# Shaping a minibinder against KhpA

The target was KhpA, a bacterial RNA-binding protein. Its site was a helical surface, largely hydrophobic but including polar and charged side chains.

Target sequence: MKEFILFIVKHLVDNPDAVVVNEVDGERTVVYELRVGQGDMGKVIGKRGQTAKSIRTLLAAASAKTGKRAVLEILE

Starting minibinder, 75 residues: QMEAVKAVVAFLKANPGDFIPAIKAALHLFRLVLKKLEAKAKAQGGKDPSVKQQIKELKELIQELEDLLDDAEHN

In silico complex, binder last:
Amino acid sequence: MKEFILFIVKHLVDNPDAVVVNEVDGERTVVYELRVGQGDMGKVIGKRGQTAKSIRTLLAAASAKTGKRAVLEILE
Amino acid sequence: QMEAVKAVVAFLKANPGDFIPAIKAALHLFRLVLKKLEAKAKAQGGKDPSVKQQIKELKELIQELEDLLDDAEHN
């Protein structure tokens, strides 16, 4: 999922080189920390938050097989 | 780059009835990326074969997901 998030977000933002995804794998939870360049937060969140919601929906579907909760944190 | 995207599509195709919301989410994301790639190709005059190939592959994946969604919602 890390590489998938990178692919999607790098194509959506104005500064793809500033995009970083960190995976923090815990016992019950996996946290994906997505960092974007200044001014790119809105591009990742999308209109009415739909883009961020879509990323979270895919993470939830993929995590169902591992039994872990997947969390997306978007930071600027 | 595209391999991670193809892997997500393969995952969704293996379990279509359980993932209707995830299929819709993937379509939303892929359509946004396609718009960005098409705008980039237009700005370059179609001279970048890498962008042209990504557009072709992404359109194929979108079609696969659209067919998968239609089948899942009508069966």

The binder's first two helices lay against target residues including Phe4, Phe7, Ile8 and His11 in one stretch and Ser54, Thr57, Leu58 and Ala61 in another. All structures here were predicted, and the binding outcomes were computed from them, not measured. Each variant was made from the best design so far, called the template, and compared with it.

## 1. A26V

Binder Ala26, in helix 2, rested against target Leu58. With valine there, the variant came out level in the prediction, and the template stayed. Val26 also reached target Phe4, and binder Val8 and Ala22 met Leu58, but binder Leu12 left it, perhaps offsetting the gains.

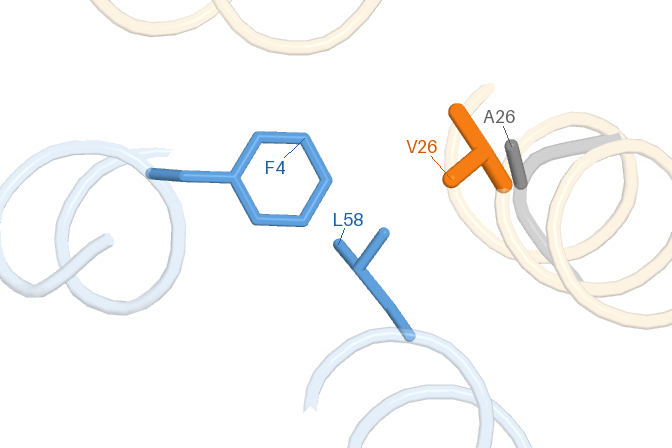
A26V beside target Phe4 and Leu58, with the old side chain gray, the new one orange and target residues blue. In every panel, a dashed line is a polar contact in that particular model; the text follows the consensus of the predictions, so the two can differ.

## 2. A25R + L32R + V33A

Along binder helix 2, Ala25 touched target Ser54 and Thr57, Leu32 touched Thr51, and Val33 touched Phe7, Ile8 and His11. This variant was predicted to bind far more weakly. Arg25 hydrogen-bonded to Ser54 but sat near target Lys53, Arg32 lost Thr51, and Ala33 kept only His11. Charge repulsion and lost hydrophobic packing may both have contributed.

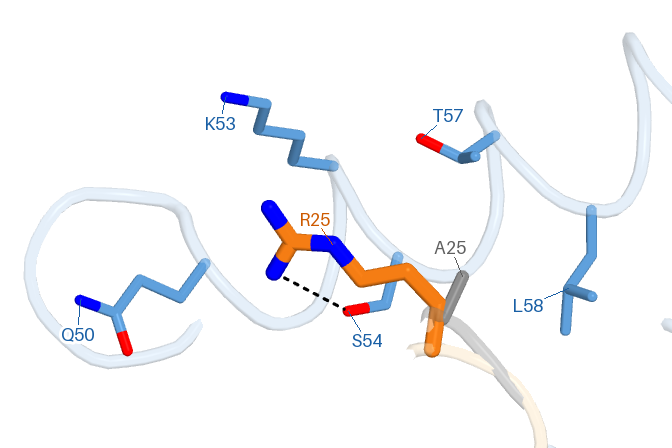
A25R among target Lys53, Ser54 and Thr57.

## 3. V33L + K36T

Binder Val33 lay against target Phe7, Ile8 and His11, while Lys36 grazed target His11 and Leu12. Predicted binding was essentially unchanged, and neither mutation was kept. Leu33 held the same partners, suggesting room for another aliphatic side chain, although binder Leu29 and Phe30 lost Ile8 and binder Leu37 lost His11.

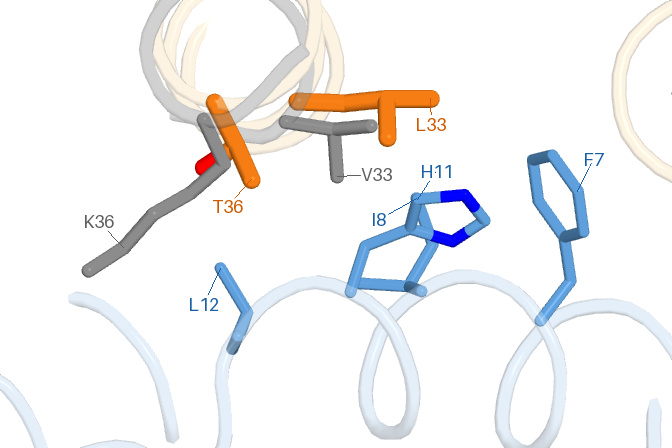
V33L + K36T beside target Phe7, Ile8, His11 and Leu12.

## 4. A4Y + A22L

Binder Ala4, in helix 1, touched target Glu3, and Ala22, in helix 2, skimmed target Thr57, Leu58 and Ala61. The pair came out behind in the prediction. Tyr4 added target Phe4 and Leu22 settled against Thr57 and Ala61, but binder Val5, Phe11 and Leu12 lost contacts. The added bulk may have shifted helix 1.

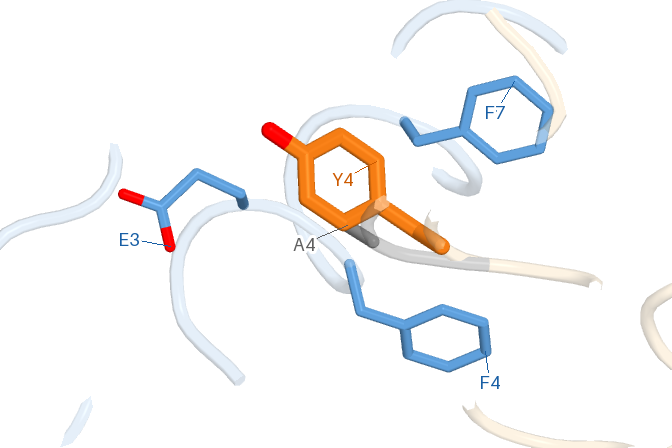
A4Y near target Glu3, Phe4 and Phe7.

## 5. F19N

Binder Phe19, early in helix 2, leaned on target Ala61. The prediction put this variant on a par with the template, which was retained. Asn19 only brushed Ala61 and other contacts held, so the ring apparently contributed little.

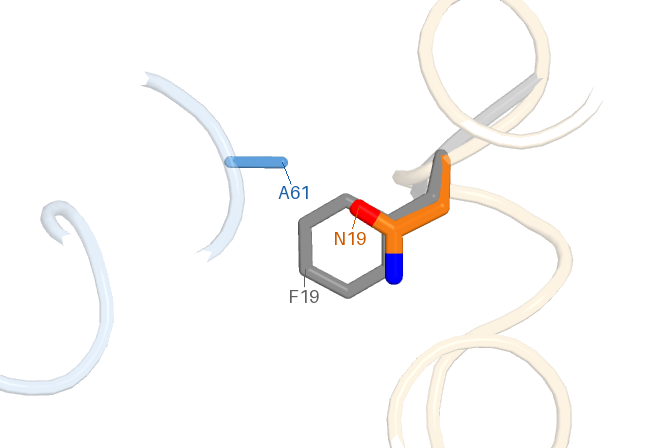
F19N opposite target Ala61.

## 6. H28F

Binder His28, in helix 2, hydrogen-bonded to target Gln50 and Thr51. Predicted binding hardly moved, and histidine stayed. Phe28 lay against both residues, so its packing may have compensated for the lost hydrogen bonds.

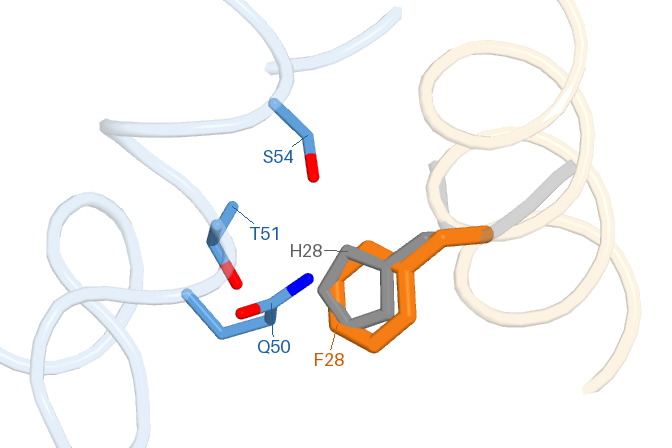
H28F beside target Gln50, Thr51 and Ser54.

## 7. L12Y

Binder Leu12, in helix 1, contacted target Leu58. The tyrosine variant was predicted to bind more weakly. Tyr12 still met Leu58, but neighboring binder Phe11 lost target Ala61 and Ala62, suggesting that the larger side chain disturbed its seating.

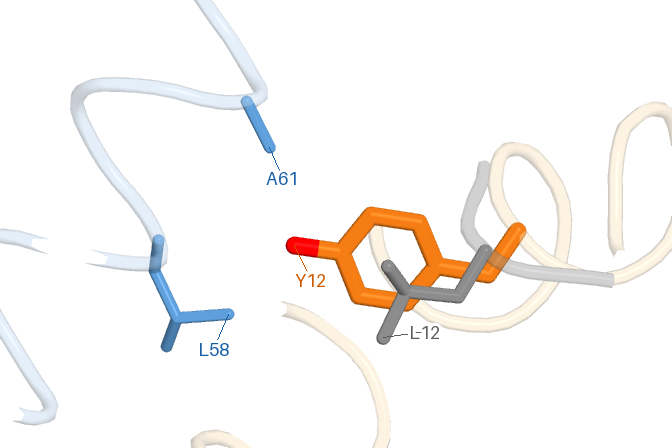
L12Y near target Leu58 and Ala61.

## 8. V5P

Binder Val5, near the start of helix 1, touched target Phe4 and Phe7. Proline came out ahead in the prediction, and this variant became the template. Pro5 kept only Phe7, and binder Leu12 lost target Leu58, so the contacts did not explain the gain. Proline often suits a helix's first turn, and its rigid ring may have steadied this one.

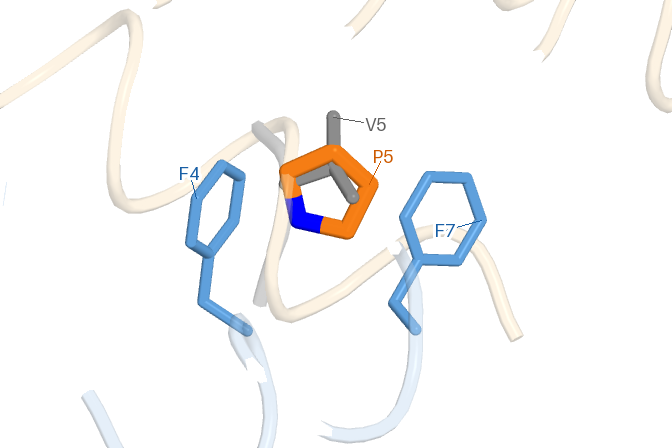
V5P beside target Phe4 and Phe7.

## 9. A26V

In the Pro5 template, binder Ala26 still touched target Leu58. Valine left predicted binding about the same and was not adopted. Val26 added target Phe4, and binder Val8 and Ala22 gained Leu58, but the extra contacts brought no evident benefit.

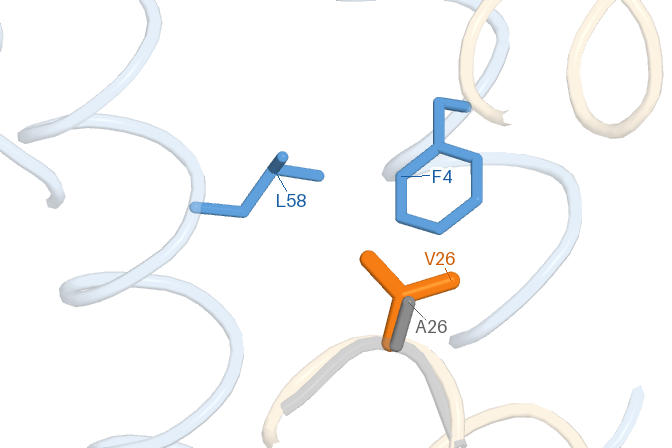
A26V facing target Phe4 and Leu58.

## 10. P21S + V33L

In binder helix 2, Pro21 lightly touched target Thr57, and Val33 met target Phe7, Ile8 and His11. Weaker binding was predicted. Both new residues kept those partners, but binder Phe30 lost Ile8 and binder Leu37 lost His11. Those losses had been tolerated in variant 3, so removing proline's rigidity may have mattered, although the templates also differed.

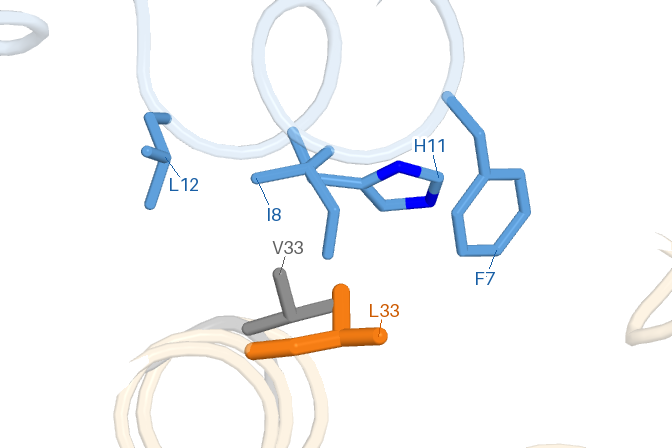
V33L among target Phe7, Ile8, His11 and Leu12.

## 11. V8F + A22Y + F30S

Binder Val8 touched target Phe4, Ala22 skimmed target Thr57, Leu58 and Ala61, and Phe30 covered target Phe4 and Ile8. The combination came out far behind in the prediction. Both new rings gained contacts, but Ser30 scarcely reached the target, and binder Phe11 and Phe19 lost Ala61. Crowding and the loss of a hydrophobic ring were both plausible causes.

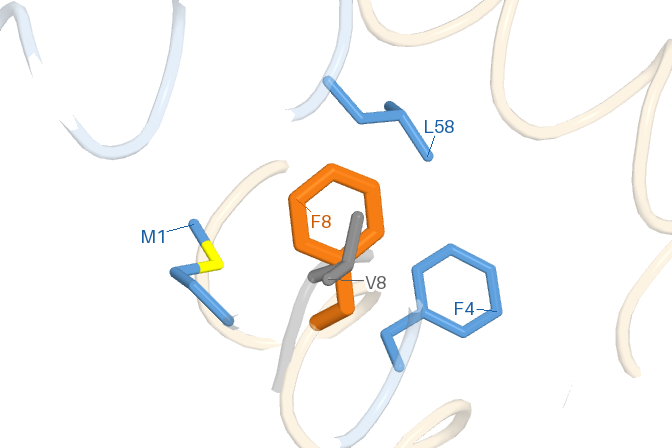
V8F near target Met1, Phe4 and Leu58.

## 12. P5I

Binder Pro5 rested on target Phe7. With isoleucine, the design was predicted to bind more weakly, so proline stayed. Ile5 reached target Phe4 as well, as valine had, while binder Ala4 lost it. This supported the idea that backbone shape mattered more here than reach.

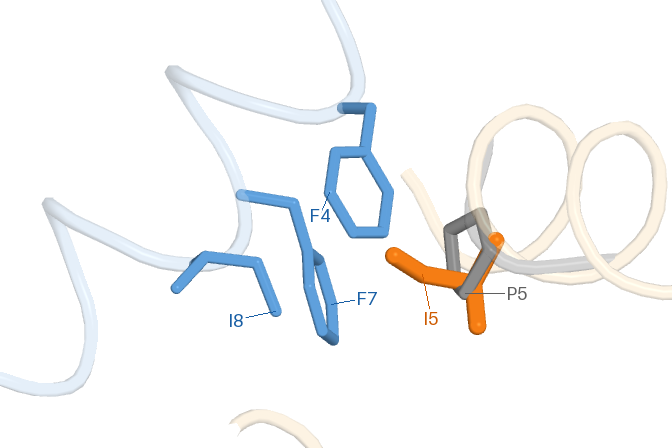
P5I beside target Phe4, Phe7 and Ile8.

## 13. A25I

Binder Ala25 sat against target Ser54 and Thr57. This single mutation put the variant far behind in the prediction. Ile25 kept both partners, but binder Ala26, His28 and Leu32 lost target Leu58, Gln50 and Thr51, respectively. The branched side chain probably propped helix 2 away from the surface.

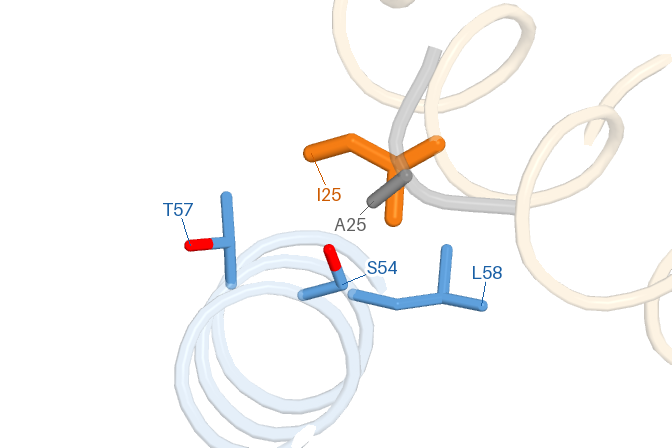
A25I opposite target Ser54, Thr57 and Leu58.

## 14. A25L + H28Y + L29Y

Binder Ala25 met target Ser54 and Thr57, His28 met target Gln50, and Leu29 nestled among target Phe4, Ile8, Ser54 and Ile55. Much weaker binding was predicted. The modelled complex was too uncertain for contacts to be read. Enlarging all three residues may have overfilled a close-fitting face, though none could be blamed individually.

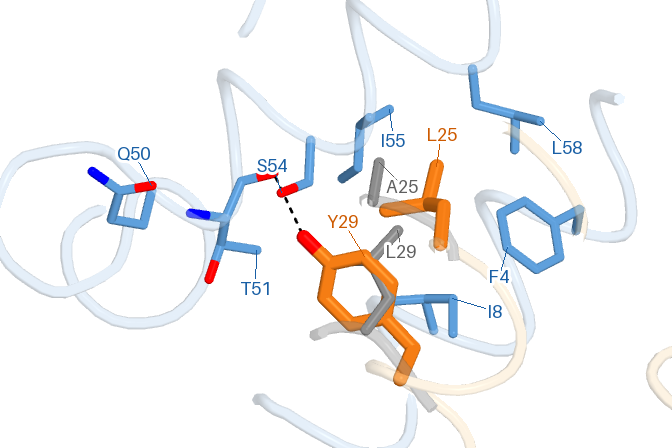
A25L + L29Y with target Phe4, Ile8, Ser54 and Ile55.

## 15. Q1S + F19N

Binder Gln1, in the N-terminal loop, now only grazed target Phe7, while Phe19 leaned on target Ala61. The variant was predicted to bind more tightly and became the template. Ser1 and Asn19 made only glancing contacts, and binder Leu12 regained target Leu58. F19N alone had been neutral in the starting design, so the gain might have reflected Q1S, the pairing or the Pro5 background.

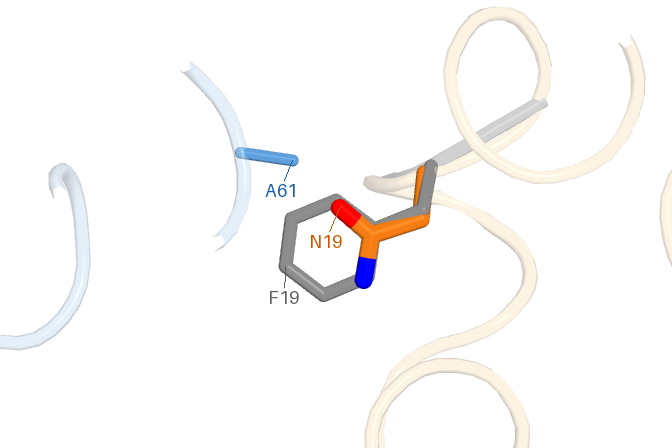
F19N near target Ala61.

## 16. A26V

With Ser1 and Asn19 in place, binder Ala26 again lay against target Leu58. The prediction was roughly a tie, leaving the template unchanged. Val26 added target Phe4, while binder Val8 and Ala22 replaced binder Leu12 on Leu58, apparently an even trade.

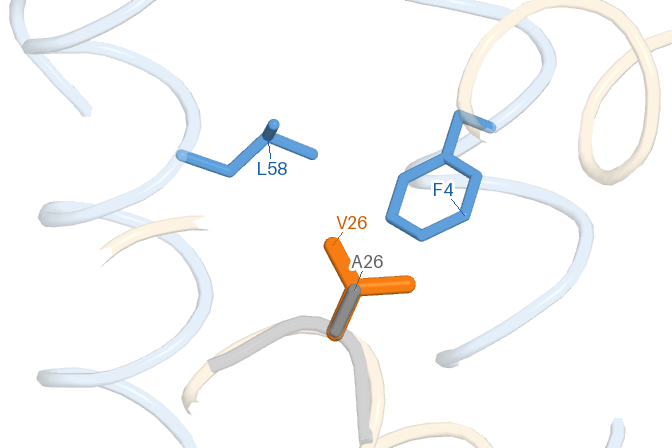
A26V next to target Phe4 and Leu58.

## 17. G17K + A26V + L68T

Binder Ala26 touched target Leu58, whereas Gly17 in helix 2 and Leu68 in helix 3 had no consistent target partner. Together, the mutations came out ahead in the prediction and were kept. Val26 brought its familiar rearrangement, and binder Leu29 gained target Thr51. Since A26V alone had tied on this template, Lys17 or Thr68 probably contributed, perhaps indirectly, as neither made steady target contact.

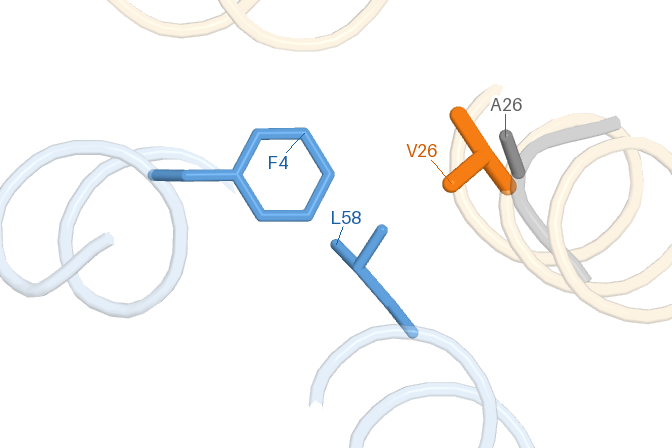
A26V alongside target Phe4 and Leu58.

## What KhpA asked of a binder

Variant 17 was the best overall. It carried Q1S + V5P + G17K + F19N + A26V + L68T, had a confidently modelled interface, and was predicted to bind far more tightly than the start.

Final sequence: SMEAPKAVVAFLKANPKDNIPAIKAVLHLFRLVLKKLEAKAKAQGGKDPSVKQQIKELKELIQELEDTLDDAEHN

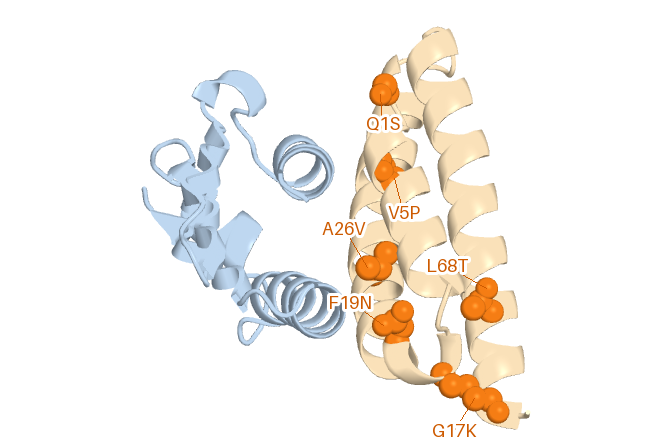
The final complex, with the target pale blue, the binder pale orange and side chains that differ from the start as orange spheres.

The predictions favored a close-fitting hydrophobic face on two helices. In binder helix 2, Leu29 and Phe30 covered target Phe4 and Ile8, Val33 met target Phe7, Ile8 and His11, and Val26 bridged target Phe4 and Leu58, though alanine did about as well in direct comparisons. In binder helix 1, Val8 spanned that same pair, Phe11 lay across target Ala61, Ala62 and Lys65, and proline was preferred to valine or isoleucine at position 5, beside target Phe7.

At binder position 25, facing target Ser54 and Thr57, the predictions favored a small side chain, alanine. The binder's edges were more permissive, accepting histidine or phenylalanine at 28 and phenylalanine or asparagine at 19.

The predictions argued against bulk at binder position 25 and tyrosine at 12. Less certainly, because the mutations came in groups, they disfavored positive charge near target Lys53, larger binder residues at 4, 8, 22 and 29, and stripping hydrophobic packing from 30, 32 and 33. Overall, they favored side chains that fitted without unseating their neighbors over those that simply touched more of the target.